The starting design is a 125-residue nanobody that sits against a largely helical face of an acyl carrier protein from Streptosporangiaceae. Any statement here about binding comes from scoring the interfaces of predicted structures, so both structures and outcomes are computed, not measured.

Target sequence: MSSEARADQDVRARIRSIILQVAPNPEGVRASETRLIEDLGYHSLALLELGFTMEDEFDLPPLDQAQVQHITTVEEVEDLVLDLLRASAEG

Starting nanobody: EVQLVESGGGLVQPGGSLRLSCAASGFTFGDHADAWFRQAPGKEREGVSGIDSEVSSTYYADSVKGRFTISSDNAKNTVYLQMNSLRPEDTAVYYCARLVISEPPDDGSKIEWYWGKGTLVTVSS

Backbone model:
Amino acid sequence: MSSEARADQDVRARIRSIILQVAPNPEGVRASETRLIEDLGYHSLALLELGFTMEDEFDLPPLDQAQVQHITTVEEVEDLVLDLLRASAEG
Amino acid sequence: EVQLVESGGGLVQPGGSLRLSCAASGFTFGDHADAWFRQAPGKEREGVSGIDSEVSSTYYADSVKGRFTISSDNAKNTVYLQMNSLRPEDTAVYYCARLVISEPPDDGSKIEWYWGKGTLVTVSS
């Protein structure tokens, strides 16, 4: 496993931890493809709170609808945050 | 066509009060949360307060707790932010936002996020 792949896994673990901390039903976690709403019980206010927490924790730029409208799973949140962190570091 | 329209901004002295309104139109019924964000000159947008449509749960940033109150009037499809004890650091453009969970038939739940155009609040002597 490369140093870059290990760093990504460490960031993903931190993101997952935050998602479970904010989740109304963290016991709904699954081995794969855990869904934010259907499995973890996220409702609209919890999703709002998750967005605030992620922006603050990772110093992300403001998100817009195009960036978030297709996100339904924990892994998709991880992918989005990693993409944003990479864009920030390069630019 | 969906719209969020803010109003109630203006110039106010420190210690004063303002009430912001956000009128929503064109939305279908469903679970949603409404929020106020603000962006001060030269700073990133930050969350101020939020309210859930069904359970009346509220959220406040620490910087505004005890001074700001979010509320909603479902009959008018309008969300309010009562801002008391205003300080110069509250000066910002305030944005209304609505987060909607929709459930298209052939996909799972989908997150939709809508913004208003903002209303300017200036707190200055």

Numbering is sequential along each chain and follows no antibody scheme. The binder's A33 and A35 (CDR1) and D52 (CDR2) cover the target's helical residues S44, L45 and L48. Binder F37 and Y59 meet target F52, and framework R45 rests on target P62. CDR3 lays L99, I101, I111 and W113 across target I37, H43, S44, L47, L48 and Q65, while its S109 reaches target I37 and E38. This design is the current lead at the outset, and every replacement below is in the binder.

## Mutant 1: T58G and S109D

T58 in CDR2 only grazes target L45. S109 lies against target I37 and hydrogen-bonds through its backbone to E38. With both replaced, predicted affinity is essentially unchanged, and the lead stays.

G58 makes no lasting contact, and D109 keeps I37 but loses the bond to E38. An acid seems a poor neighbor for a glutamate, yet the pair carries no evident cost.

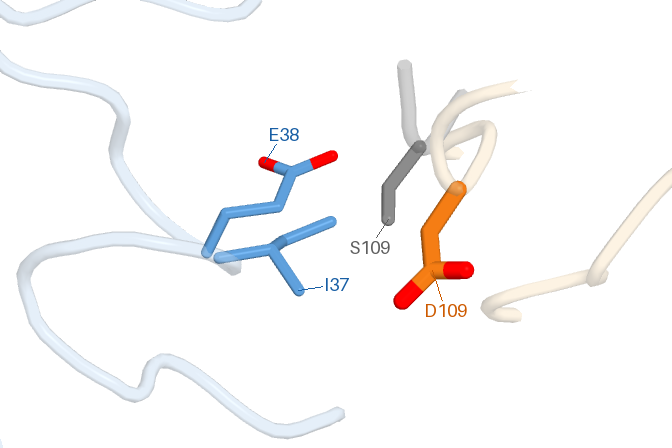
S109D beside target I37 and E38, with the old side chain in gray, the new one in orange and target residues in blue. Throughout, dashed lines are the polar contacts of just the one model drawn; a bond that most other predictions lack is treated as absent in the text.

## Mutant 2: S109A

This replacement removes only the hydroxyl from the serine beside target I37 and E38. The mutant ranks level with the current lead and is not kept.

A109 preserves both the I37 contact and the backbone bond to E38, so the hydroxyl appears dispensable.

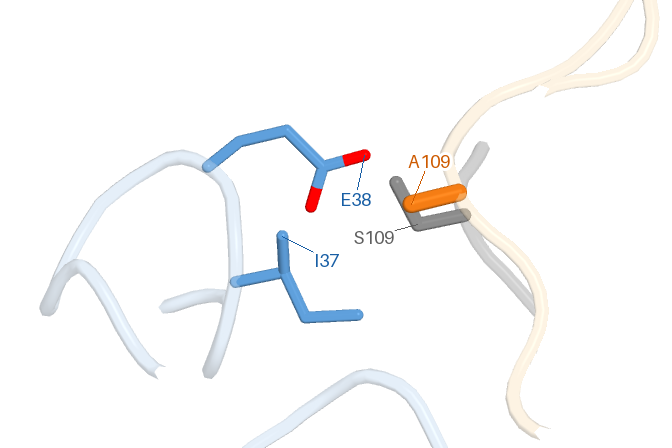
S109A with target I37 and E38.

## Mutant 3: A33I and E112T

A33 sits against target S44 and L45, while E112 in CDR3 brushes target Q65. The pair is disfavored by the calculation and dropped.

The mutant cannot be placed reliably on the target, so there are no new contacts to read. A branched isoleucine may be too large for the alanine's space, although E112T could also contribute.

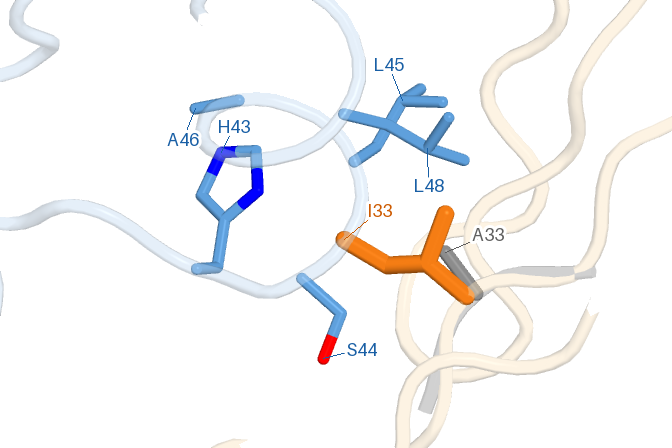
A33I, overlaid on the earlier design's pose, with target H43, S44, L45, A46 and L48.

## Mutant 4: Y114L

Y114 in CDR3 has no consistent contact with the target. The calculation is indifferent to leucine here, and the lead is unchanged.

L114 does not engage the target either. Elsewhere, binder D31 gains a hydrogen bond to the backbone of target S44, without apparent benefit.

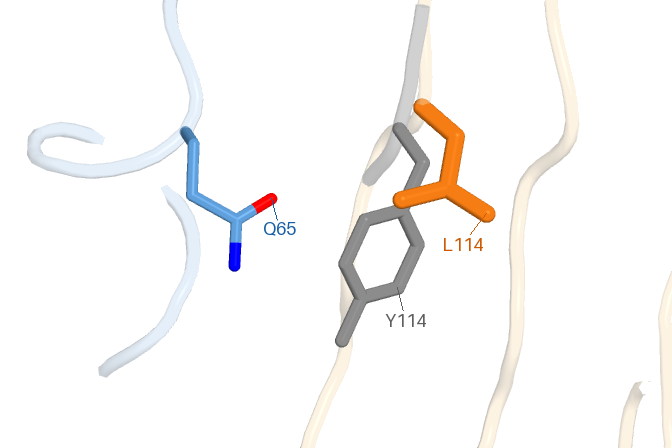
Y114L with target Q65.

## Mutant 5: W113L

W113 in CDR3 rests its large ring against target L48 and Q65. Predicted affinity rises sharply with leucine, and this mutant becomes the current lead.

L113 touches target V68 and forms a backbone hydrogen bond to Q65. Binder W115 now bonds to the backbone of target L63, and the bond from binder D31 to target S44 appears again. Probably the smaller, still hydrophobic side chain lets the end of CDR3 settle into a position that tryptophan obstructs.

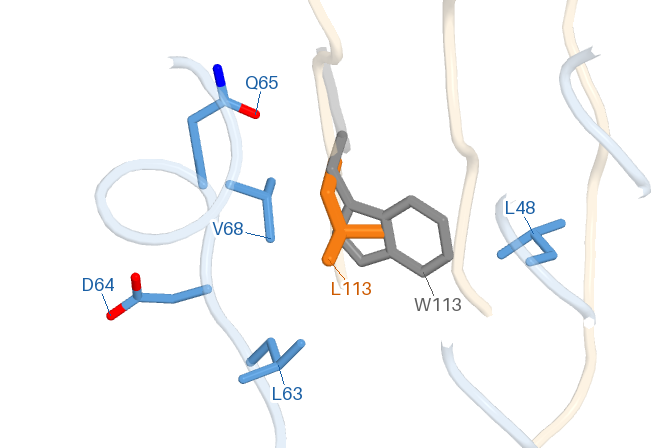
W113L among target L48, L63, D64, Q65 and V68.

## Mutant 6: A33M and Y59F

A33 faces target S44 and L45, and Y59 in CDR2 leans on target F52. This mutant ranks far worse than the current lead and is set aside.

No dependable binding arrangement emerges. Y59F removes just a hydroxyl, whereas A33M adds considerable bulk, so crowding at binder position 33 is the likelier cause. That agrees with mutant 3, though neither tests the position alone.

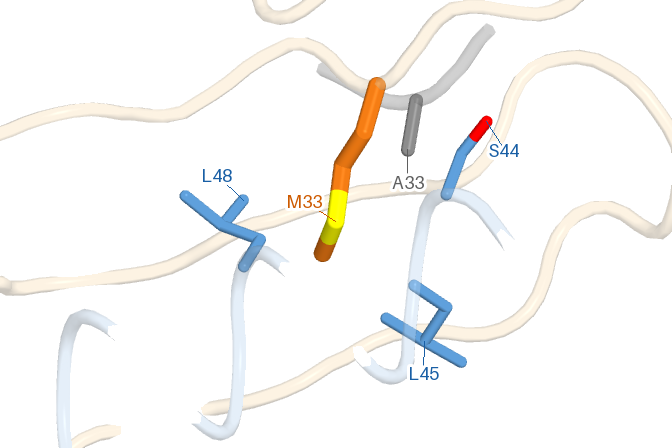
A33M next to target S44, L45 and L48.

## Mutant 7: D52P

Binder D52 in CDR2 lies against target L45. Proline leaves predicted affinity about where it was and is not adopted.

P52 keeps the L45 contact, which suggests that the charge is unnecessary. A backbone-mediated bond to target S44 is lost at binder D31 and another is gained at A33, plausibly an even trade.

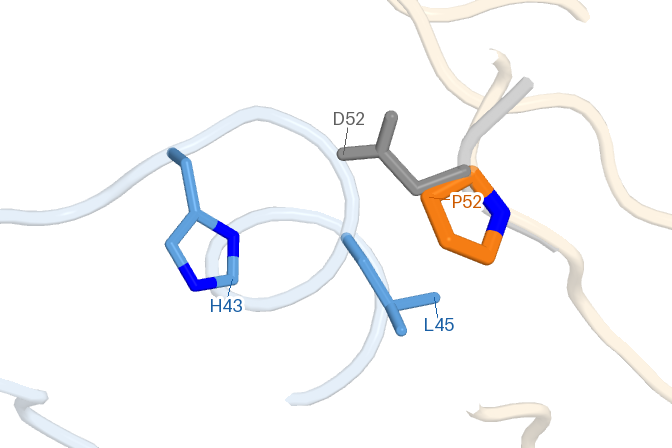
D52P with target H43 and L45.

## Mutant 8: D34N and I51F

D34 in CDR1 makes glancing contact with target L48, as I51 in CDR2 does with target L45. Together the replacements are expected to reduce affinity, so the lead stands.

N34 drifts out of contact and F51 remains marginal. Binder D52 gains hydrogen bonds to target H43 and S44, but binder S109 loses target I37 and E38, and framework E44 approaches the like-charged target D59. These scattered changes suggest a shifted fit, which cannot be pinned on either replacement.

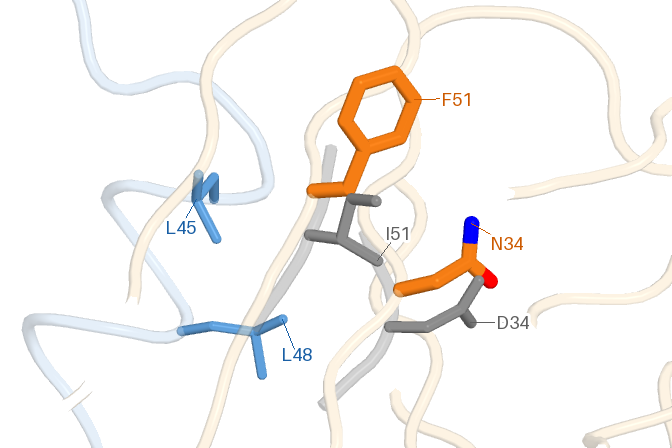
I51F and D34N with target L45 and L48.

## Mutant 9: K110N

K110 in CDR3 skims target Q69. Asparagine ranks about the same and is not carried forward.

N110 forms a backbone-to-backbone bond with Q69 and touches target T72, while binder I111 gains a backbone bond to target Q65. However, binder S109 lets go of target I37 and E38. The loop seems to exchange one foothold for another.

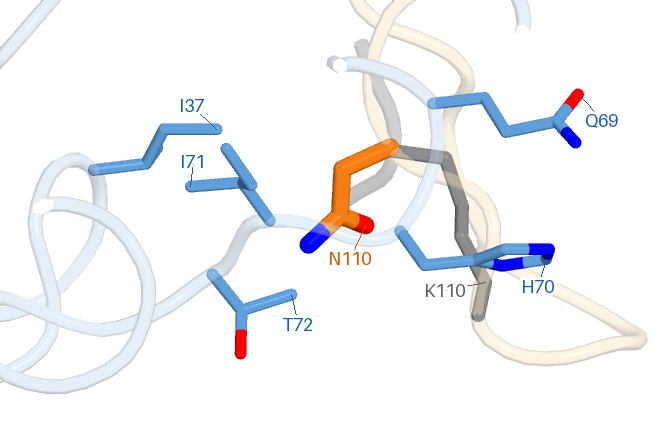
K110N near target I37, Q69, H70, I71 and T72.

## Mutant 10: D52N

This replacement neutralizes the binder aspartate that rests on target L45. The calculation shows no real preference, and D52 stays.

N52 retains L45 and hydrogen-bonds to target S44, while the CDR1 bonds to that serine rearrange much as in mutant 7. Aspartate, proline and asparagine all touch L45 and fare alike, so the contact looks undemanding.

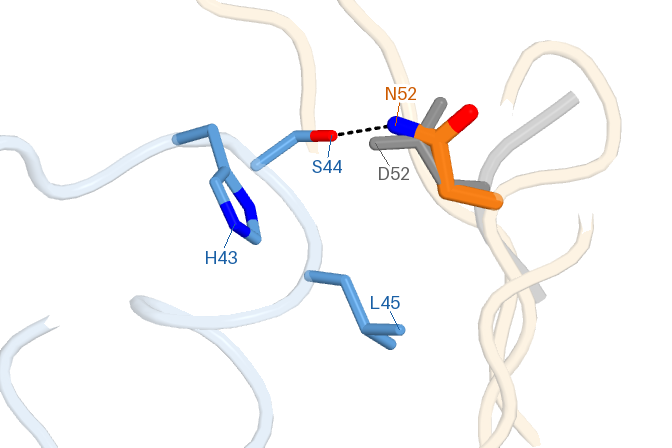
D52N with target H43, S44 and L45.

## Mutant 11: I101Q and L113S

I101 in CDR3 nestles among target I37, H43, S44 and L47. L113 touches target V68 and bonds through its backbone to Q65. Predicted affinity falls steeply, and neither replacement is kept.

The prediction no longer settles on a credible complex. Making both hydrophobic side chains polar probably strips CDR3 of its anchors, though their shares of the loss cannot be separated.

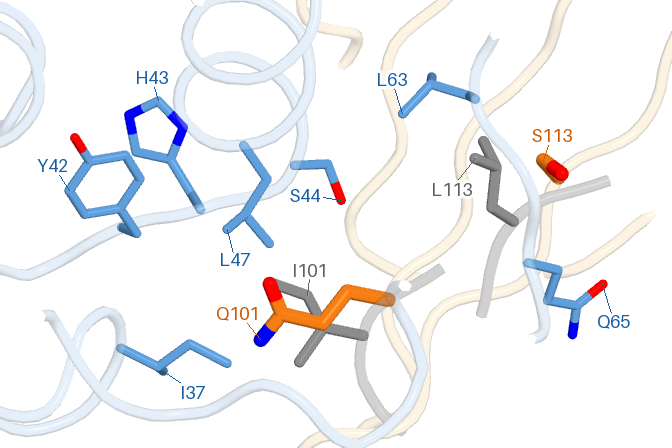
I101Q and L113S with target I37, Y42, H43, S44, L47, L63 and Q65.

## Mutant 12: Y59M and S109Y

Binder Y59 contacts target F52. In the current lead, S109 touches target I37 and hydrogen-bonds to E38 through both backbone and side chain. The mutant outperforms that lead in silico and takes its place.

M59 spreads across target L45, E49 and F52, perhaps because a flexible side chain follows the helix better than a rigid ring. Y109 gives up the E38 bonds and lies against I37 and E38. Nearby, binder K110 touches target Q69, and binder I111 gains backbone bonds to Q65 and Q69. Either replacement, or both, could account for the gain.

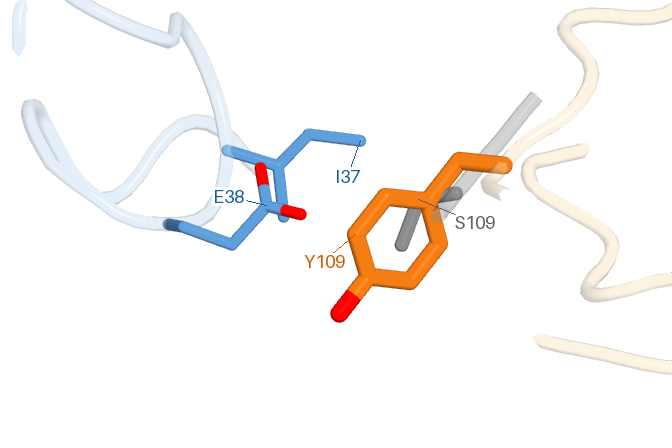
S109Y against target I37 and E38.

## Mutant 13: Y109R and L113S

Y109 covers target I37 and E38, and L113 holds its place by target Q65 and V68. This combination underperforms in silico, leaving the lead intact.

R109 keeps I37 and forms a salt bridge with E38. S113 adds a side-chain bond to Q65 but loses V68. Binder I111 also leaves V68, and W115 loses its bond to target L63. The new polar contacts seem not to repay the lost hydrophobic packing. L113S is a suspect here and in mutant 11, but is never tested alone.

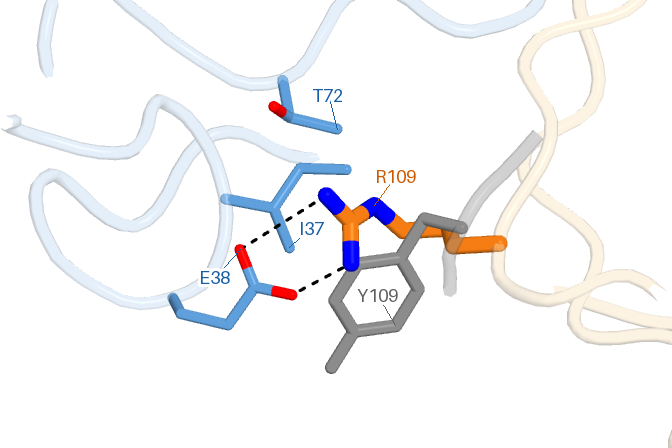
Y109R with target I37, E38 and T72.

## Mutant 14: A33S

This replacement adds a hydroxyl to the CDR1 alanine facing target S44 and L45. It is favored by the calculation, and the mutant is the new lead.

S33 keeps both contacts, hydrogen-bonds to S44 through its side chain and backbone, and bonds to the backbone of L45. Binder H32 gains a backbone bond to S44 as D31 loses one, and binder M59 extends to target L48. Serine is probably small enough for a spot where isoleucine and methionine seem not to fit, while also satisfying the polar groups there.

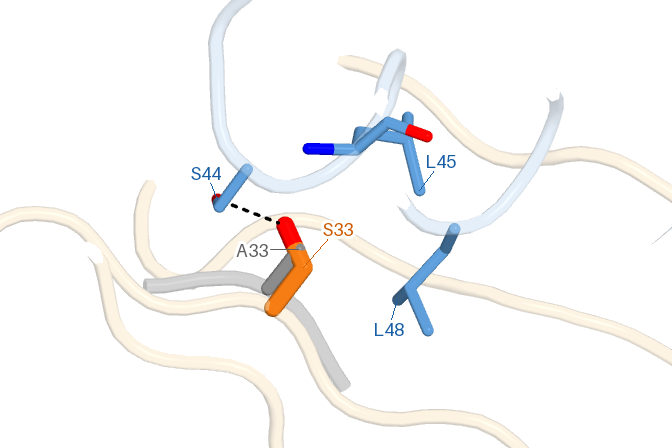
A33S with target S44, L45 and L48.

## Mutant 15: E112S

In the current lead, E112 rests against target Q65. Predicted affinity holds steady with serine, which is not retained.

S112 only just reaches Q65, so the glutamate's length and charge appear to contribute little.

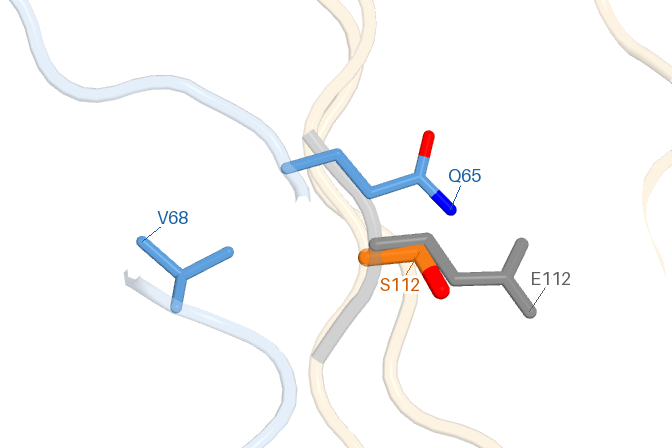
E112S near target Q65 and V68.

## Mutant 16: D106S

D106 lies in CDR3 without any persistent target contact. The mutant ranks alongside the current lead, which stays.

S106 is equally detached, consistent with this part of the loop lying outside the interface.

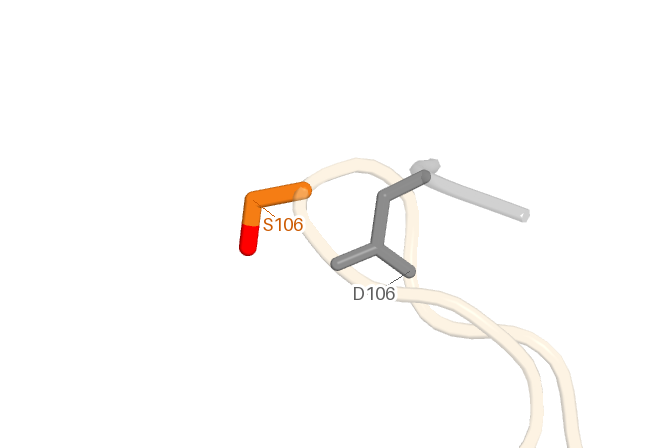
D106S, with the old binder overlaid on the new pose and no target residue close enough to draw.

## Mutant 17: G50Y and M59P

G50 in CDR2 is at the edge of contact with target L45, while M59 spans target L45, L48, E49 and F52. The calculation disfavors the pair, and both are discarded.

Y50 takes over L45, L48 and E49, but not F52, and P59 disengages. Binder I111 also loses its backbone bond with target Q69. Tyrosine may be an incomplete substitute for the methionine, or proline may distort the strand.

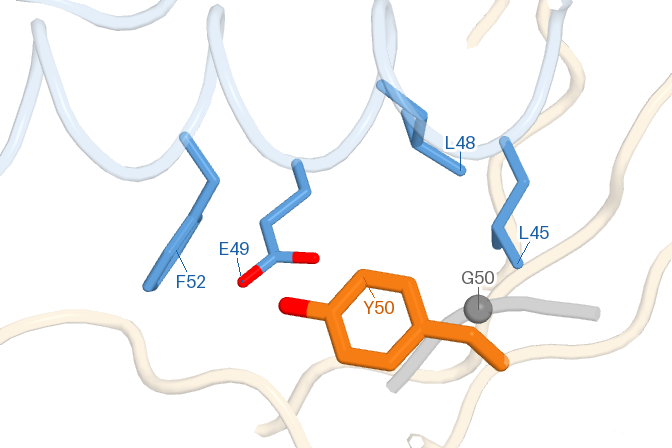
G50Y with target L45, L48, E49 and F52.

## The resulting design

The best design overall is mutant 14, which carries A33S, Y59M, S109Y and W113L. It ranks far better than the start, although its predicted interface is only moderately confident.

Final nanobody: EVQLVESGGGLVQPGGSLRLSCAASGFTFGDHSDAWFRQAPGKEREGVSGIDSEVSSTMYADSVKGRFTISSDNAKNTVYLQMNSLRPEDTAVYYCARLVISEPPDDGYKIELYWGKGTLVTVSS

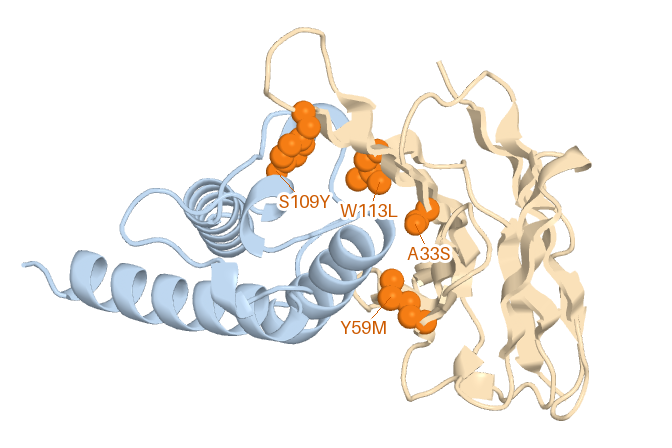
The final complex, with the target in pale blue, the binder in pale orange and the side chains that differ from the start as orange spheres.

The predictions favor hydrophobic coverage of target L45, L47, L48 and F52, supplied by binder A35, F37, M59, L99, I101 and I111. At target S44 and the L45 backbone, they favor a small hydrogen-bonding residue, serine at binder position 33. Near target L63, Q65 and V68, leucine at binder position 113 is strongly preferred to tryptophan, with backbone bonds securing the surrounding CDR3 segment. Binder M59 and Y109 are supported only as a pair, with Y109 ultimately reaching target I37, E38, I71 and T72. Binder positions 52, 106, 112 and 114 tolerate the replacements tried.

Judging from paired replacements, the things to avoid are bulk at binder position 33, polar side chains at 101 and 113, and tyrosine at 50 combined with proline at 59. An added hydrogen bond or salt bridge is not by itself expected to enhance affinity, especially when packing is lost elsewhere.